Antibody mutations against a DUF1801 domain-containing protein

The target was a DUF1801 domain-containing protein from Actinomycetes, with the sequence: MDEAVRRYRDEIAGPHQPLFDRLHRLILTTCPDAEVALSYGMPTYRVGTRRLNVGAWKHGLSLYVSPNRDGGFSTRHPELAAGKGTIKLSTDAAAGISDKEFQDLIRAALCN

The starting antibody Fv, with heavy (HC) and light (LC) chains each numbered sequentially, was: VH: EVQLVQSGAEVKKPGASVKVSCKASGYTSSSLNAYWVRQAPGQGLEWIGEIRTFEDEINFNEKFKSRATLTVDTSTSTAYLELSSLRSEDTAVYYCARMDIDTYWGQGTLVTVSS VL: DIQMTQSPSSLSASVGDRVTITCKASQNVNSMLAWFQQKPGKAPKGLIRSADALQSGVPSRFSGSGSGTDFTLTISSLQPEDFATYYCQQYFNGVFTFGQGTKVEIK

Predicted complex (target, then binder):
Amino acid sequence: MDEAVRRYRDEIAGPHQPLFDRLHRLILTTCPDAEVALSYGMPTYRVGTRRLNVGAWKHGLSLYVSPNRDGGFSTRHPELAAGKGTIKLSTDAAAGISDKEFQDLIRAALCN
Amino acid sequence: EVQLVQSGAEVKKPGASVKVSCKASGYTSSSLNAYWVRQAPGQGLEWIGEIRTFEDEINFNEKFKSRATLTVDTSTSTAYLELSSLRSEDTAVYYCARMDIDTYWGQGTLVTVSS
Amino acid sequence: DIQMTQSPSSLSASVGDRVTITCKASQNVNSMLAWFQQKPGKAPKGLIRSADALQSGVPSRFSGSGSGTDFTLTISSLQPEDFATYYCQQYFNGVFTFGQGTKVEIK
């Protein structure tokens, strides 16, 4: 893990760190060619021209994806959608979402 | 700790170019994302553009797009702003900034454009 | 481009006062908003990132709030060293913009 990304992770509020670790693992196992760096103060994952950003907020993490490349995630979870490709995951809501469903989102966003 | 050190003050004539450097230190990431801001005397902060080495992207304020060039030398961790066709209204302090987790700013480079 | 409008443009306050500065974006920037402090002759200094997260070393009397289009910087008990100009900045898309600044003067 890039040192800047590790520092970002360590500064996330403790209750939300396990969700970051879960998403980080799922992104890299789903899209093994993904690279990660800190961009605009948040972890950014990239494969070619595609990106997925992960940022912390008060109650969990936000995912920033292209609106048309979320594999239908926002349609299935409209309560988590905040428009323009933003998915706001409270840590509690994320516990109810399967790894498979996150992997489908990640695959649509980063790797076909 | 991240530190941004900029090149020294410049005095230029109208029509000339200036190249300001911004060397990052204390940063261990392989990428260098930097943005540039200027401040004319008595004025607010004006964004010029950014370079994102990780994303391979450069974005500009449209006001500067035809005259500004942003580059990075990754071997020296140094970002550069070149501004061409200088006018007297380009007289300002030019800052580089980097948003790691926190935002760090260079000390500023005064560019004076006078005939 | 996303325009950022700060209010007020300037204010005068006494040591110990609660100071509130607002910043309004012309469109949704989520929580991608920063606040900076700038003292005369100095580079800007980061105060708040992500709308409400204090940067390292910033005193706890500073706080940020808001999301979407309406944001607030609060200084709970103004100190003499807080005499400065304050800027908000959105970084939501690839074209960043600053508010015009708010000058805080100590009476």

All structures and binding outcomes described here were computed, and none was measured.

Candidate 1. HC D100N ranked worse than the starting design. In CDR-H3, D100 had only grazed target A4, R7, L38 and G41, and the mutant could not be placed reliably. Asparagine keeps aspartate's shape but drops its charge, so an attraction to R7 may have been lost.

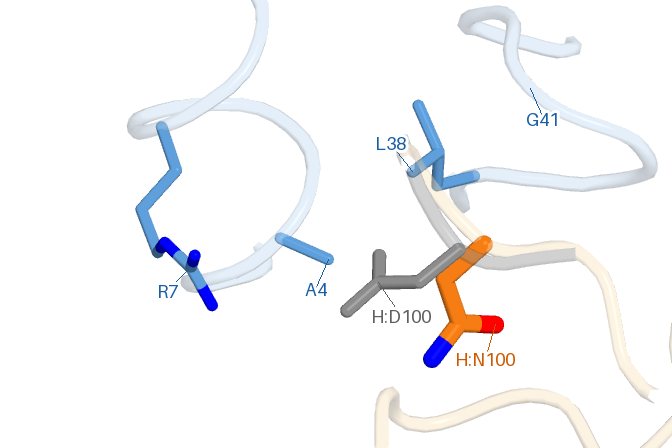
HC D100N near target A4, R7, L38 and G41, with the old side chain gray, the new one orange and target residues blue. In every panel, a dashed line is a polar contact in that particular model; the text counts only contacts that most of the models share.

Candidate 2. LC S31H was computed to be favorable and became the parent sequence, the base for further mutations. The CDR-L1 serine had no lasting contact, whereas histidine lay against target W57 and hydrogen-bonded to Y64. Its larger, polar ring probably suited these aromatic strand residues. Elsewhere, HC S30 gained a hydrogen bond to target D2, and LC N28 one to the backbone of target A82.

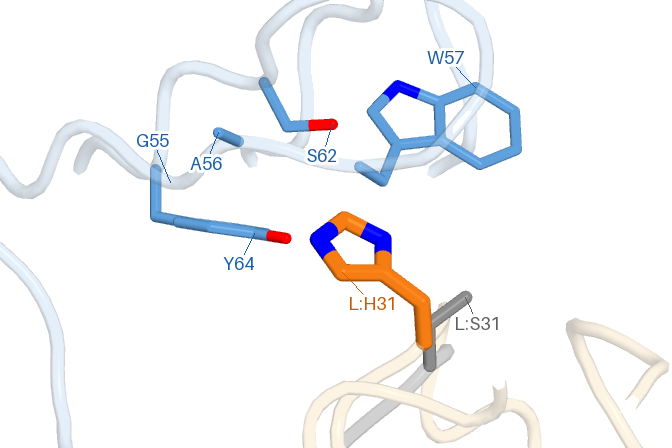
LC S31H with target G55, A56, W57, S62 and Y64.

Candidate 3. HC N33F + LC F92W left predicted affinity about the same, and neither was kept. Both positions had been marginal contacts. Now F33 in CDR-H1 rested on target Y40, and W92 in CDR-L3 on Y64. However, LC F96 lost Y40 and LC N28 lost its hydrogen bond, perhaps offsetting the new packing.

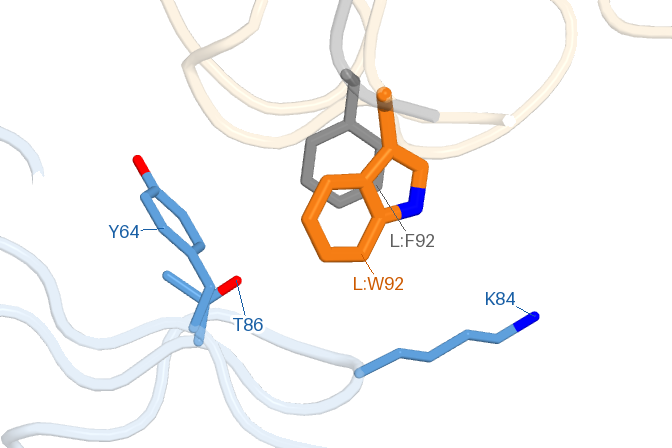
LC F92W with target Y64, K84 and T86.

Candidate 4. With LC M32L, predicted affinity was higher, and the mutation entered the parent sequence. Both side chains packed against target M42 and Y64 from CDR-L1, so the contacts alone did not explain the gain. Branched, less flexible leucine may simply have fitted this hydrophobic patch more snugly.

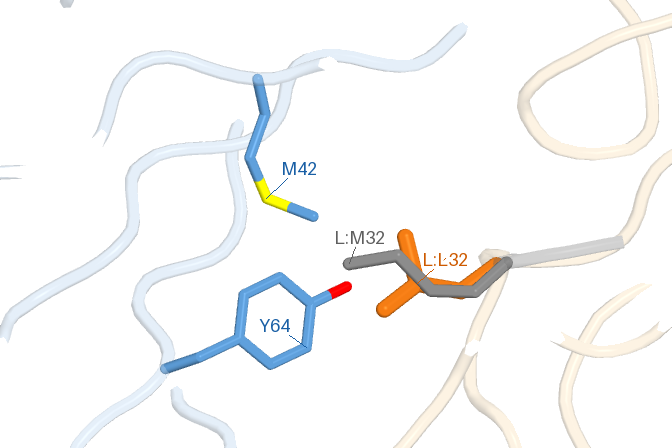
LC M32L beside target M42 and Y64.

Candidate 5. HC R52W ranked far worse than the parent sequence. From CDR-H2, arginine had both leaned on and hydrogen-bonded to target Y40, a loop residue. No dependable pose emerged with tryptophan, whose rigid bulk presumably could not replace a flexible chain with a polar tip.

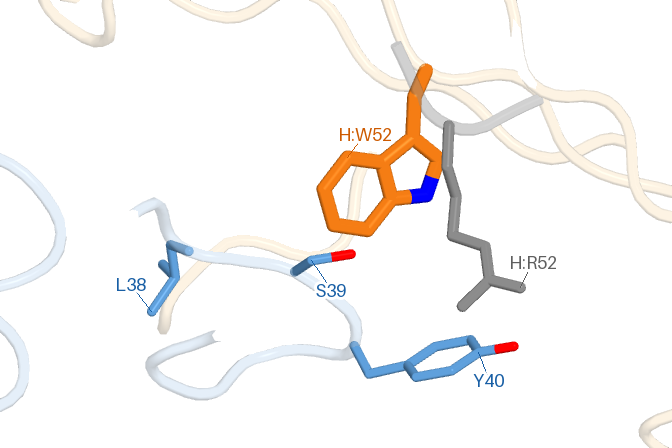
HC R52W laid onto the earlier design's pose, with target L38, S39 and Y40.

Candidate 6. LC N28F was expected to enhance affinity and was carried forward. This CDR-L1 position traded its hydrogen bond to the target A82 backbone for packing against A82 and T86, whose methyl groups plausibly suited a nonpolar ring. CDR-L2 also engaged: LC S50 hydrogen-bonded to the backbone of target A56, while LC D52 met W57 and bonded to the K58 backbone. LC H31 lost its bond to Y64.

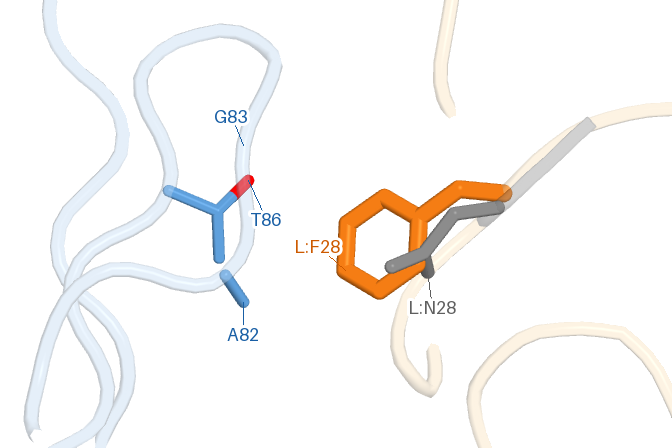
LC N28F with target A82, G83 and T86.

Candidate 7. Predicted affinity was much lower for LC R49E. The framework arginine had formed a salt bridge with E11 on a target helix, and the mutant yielded no trustworthy pose. Reversing the charge likely turned attraction into repulsion.

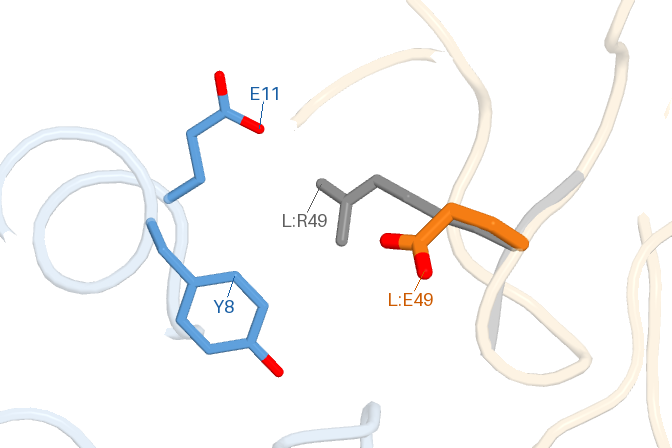
LC R49E laid onto the earlier design's pose, with target Y8 and E11.

Candidate 8. LC L32F was computed to be strongly unfavorable. Phenylalanine still reached target M42 and Y64, but its neighbors suffered: LC F28 left T86, and LC N30 lost its hydrogen bond to S62 and its packing on Y64. The ring was probably too bulky and dislodged the surrounding loop.

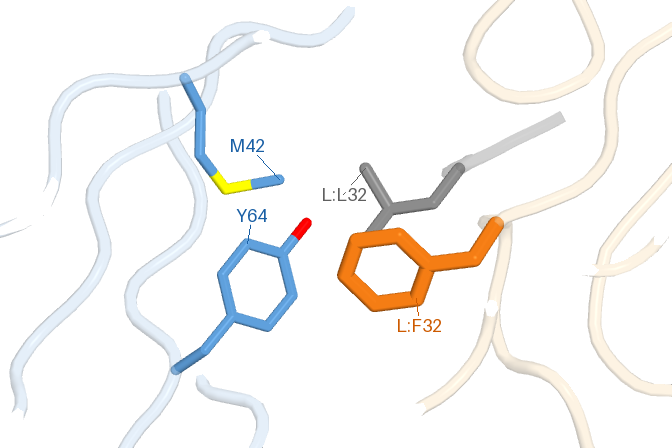
LC L32F beside target M42 and Y64.

Candidate 9. HC E57N + LC L32M ranked much worse. In CDR-H2, asparagine gave up the glutamate's salt bridge with target R51. Methionine kept M42 and Y64 and added Y40, and LC F28 reached K84, but LC S50 and D52 lost their hold on target A56 to K58. Methionine had already trailed leucine in candidate 4, so the drop could not be assigned to the salt bridge alone.

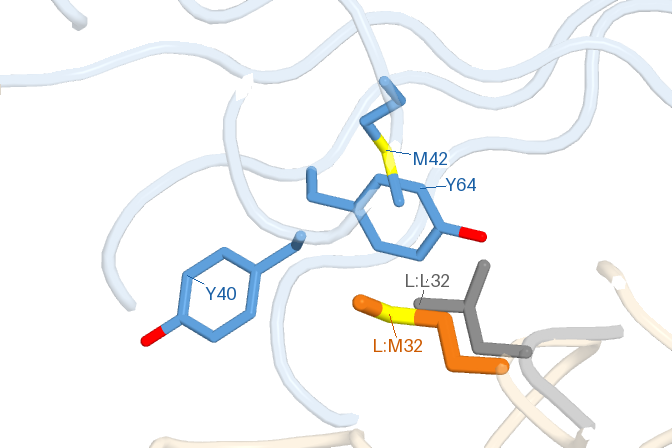
LC L32M with target Y40, M42 and Y64.

Candidate 10. LC Q27E made little difference to predicted affinity and was not adopted. The CDR-L1 glutamine had hydrogen-bonded to target K84, while glutamate found no stable partner, despite being opposite in charge to lysine. That loop contact apparently contributed little.

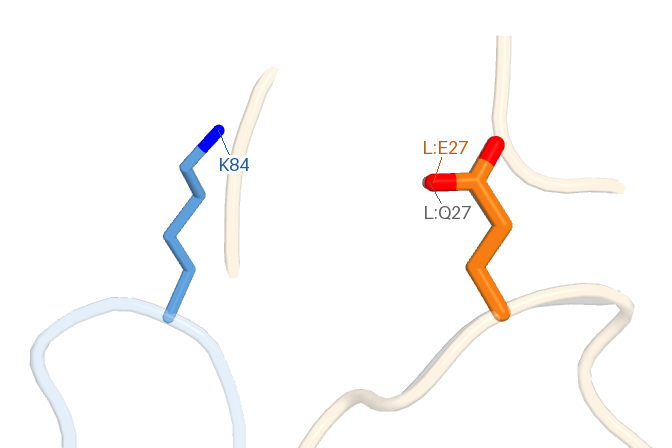
LC Q27E near target K84.

Candidate 11. HC S30D + LC S50D was expected to reduce affinity sharply. The serines had hydrogen-bonded to target D2 (from CDR-H1) and the A56 backbone (from CDR-L2), and the double mutant's placement was uncertain. Aspartate could have repelled D2, and it normally cannot donate a hydrogen bond as serine does. Either mutation, or both, might have been responsible.

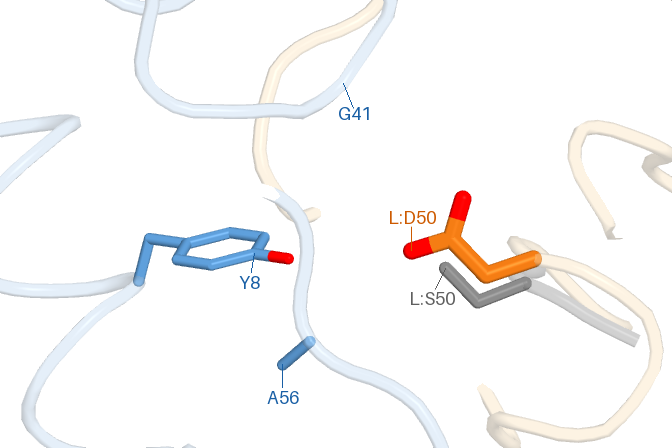
LC S50D with target Y8, G41 and A56.

Candidate 12. For LC L32P, predicted affinity was lower. Proline retained target M42 but not Y64. LC F28 again left T86 and LC N30 lost its bonds to S62 and Y64, although LC Y91 picked up Y40. Proline's short reach and constrained backbone probably disturbed CDR-L1, leaving leucine the best fit of the four residues tried.

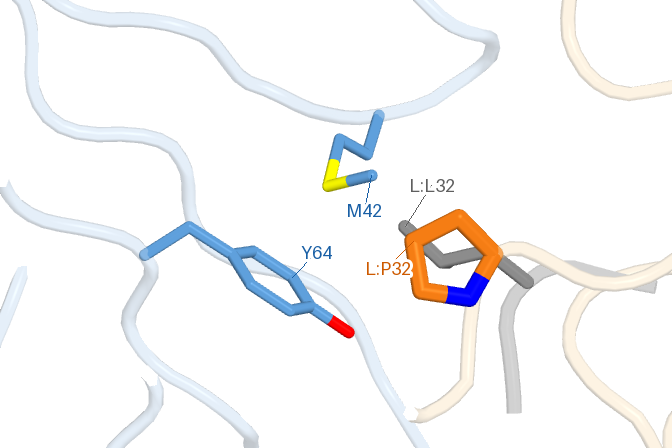
LC L32P beside target M42 and Y64.

Candidate 13. LC N30T ranked far below the parent sequence. From CDR-L1, asparagine had hydrogen-bonded to target S62 and Y64 and nestled against Y64 and T86; threonine kept only the Y64 packing. LC H31 regained its bond to Y64, but LC S50 and D52 disengaged. The shorter hydroxyl side chain seemingly could not substitute for an amide that both donates and accepts hydrogen bonds at greater reach.

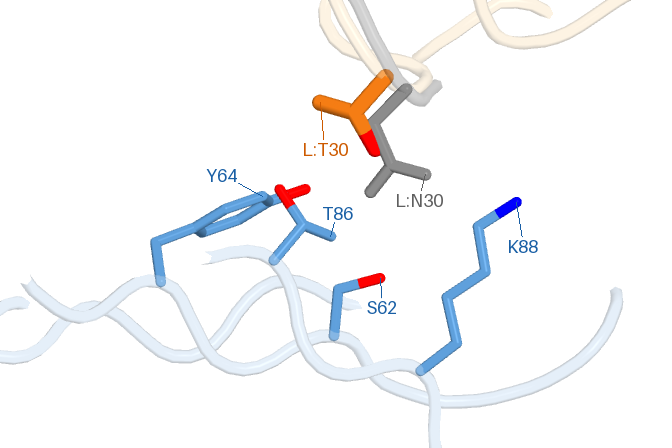
LC N30T with target S62, Y64, T86 and K88.

Candidate 14. LC A53L + LC N93L ranked better, and both joined the parent sequence. In CDR-L2, A53 had made no consistent contact, whereas L53 lay against target W57 and K58; LC S50 also gained packing on W57. In CDR-L3, N93 had merely brushed Y40, whereas L93 packed against Y40 and Y64. Covering aromatic surface plausibly helped, though this candidate could not separate the two contributions.

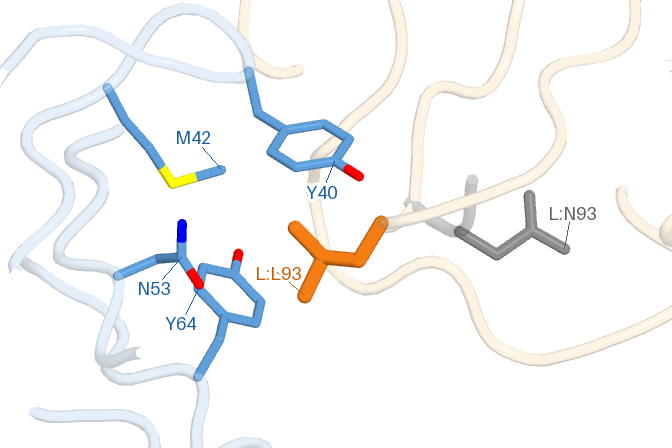
LC N93L with target Y40, M42, N53 and Y64.

Candidate 15. LC S50W was computed to be highly unfavorable. Serine had bonded to the target A56 backbone and touched W57; tryptophan instead packed against Y8 and I12 and bonded to the G41 backbone. More HC residues met Y40, but HC R52 lost its bond to S39, HC M99 left G41 and HC I101 left Y8. The large ring apparently displaced CDR-H3 from its partners.

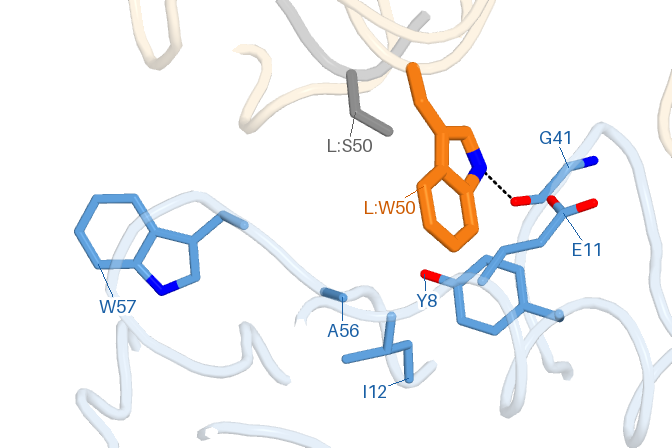
LC S50W with target Y8, E11, I12, G41, A56 and W57.

Candidate 16. LC L93G ranked about level with the parent sequence and was not retained. Glycine gave up leucine's packing on target Y40 and Y64 at no evident cost. This suggested that A53L supplied more of the gain in candidate 14, although it was never tried alone.

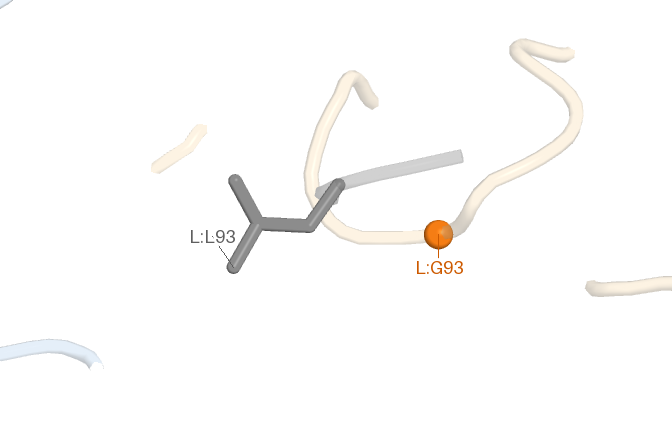
LC L93G, with the old binder laid onto the new pose and no target residue close enough to be drawn.

The best design overall was candidate 14, carrying LC N28F + S31H + M32L + A53L + N93L. It ranked far better than the starting design and had a confidently modelled interface. Its sequence was: VH: EVQLVQSGAEVKKPGASVKVSCKASGYTSSSLNAYWVRQAPGQGLEWIGEIRTFEDEINFNEKFKSRATLTVDTSTSTAYLELSSLRSEDTAVYYCARMDIDTYWGQGTLVTVSS VL: DIQMTQSPSSLSASVGDRVTITCKASQFVNHLLAWFQQKPGKAPKGLIRSADLLQSGVPSRFSGSGSGTDFTLTISSLQPEDFATYYCQQYFLGVFTFGQGTKVEIK

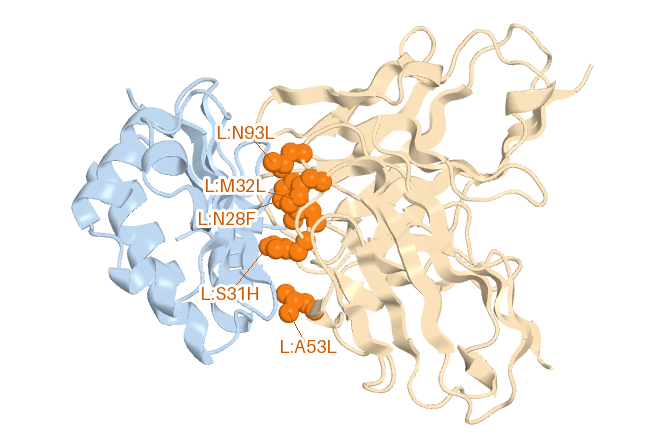
The whole final complex, with the target pale blue, the binder pale orange and side chains that differ from the start as orange spheres.

Against this target, the predictions favored well-sized packing groups on the light chain: an aromatic ring at LC 28 for target A82, K84 and T86, histidine at LC 31 for W57 and S62, leucine at LC 32 for M42 and Y64, and probably leucine at LC 53 for W57 and K58. LC 27 and 93 tolerated the loss of their contacts.

They also favored keeping the polar anchors: LC N30 for target S62, Y64 and K88, a small serine at LC 50 for the A56 backbone, and HC R52 for S39 and Y40. Charges were best matched, with LC R49 opposite target E11, HC D100 salt-bridged to R7 and, less certainly, HC E57 opposite R51. HC F54, spread over target E35 to A37, T44 and R46, was never varied, nor were HC M99 and I101.

The predictions disfavored removing or reversing those charges, replacing LC N30 with threonine, putting proline at LC 32, and forcing large aromatic rings into LC 32, LC 50 or HC 52. New contacts tended to pay off only when the neighboring ones largely survived.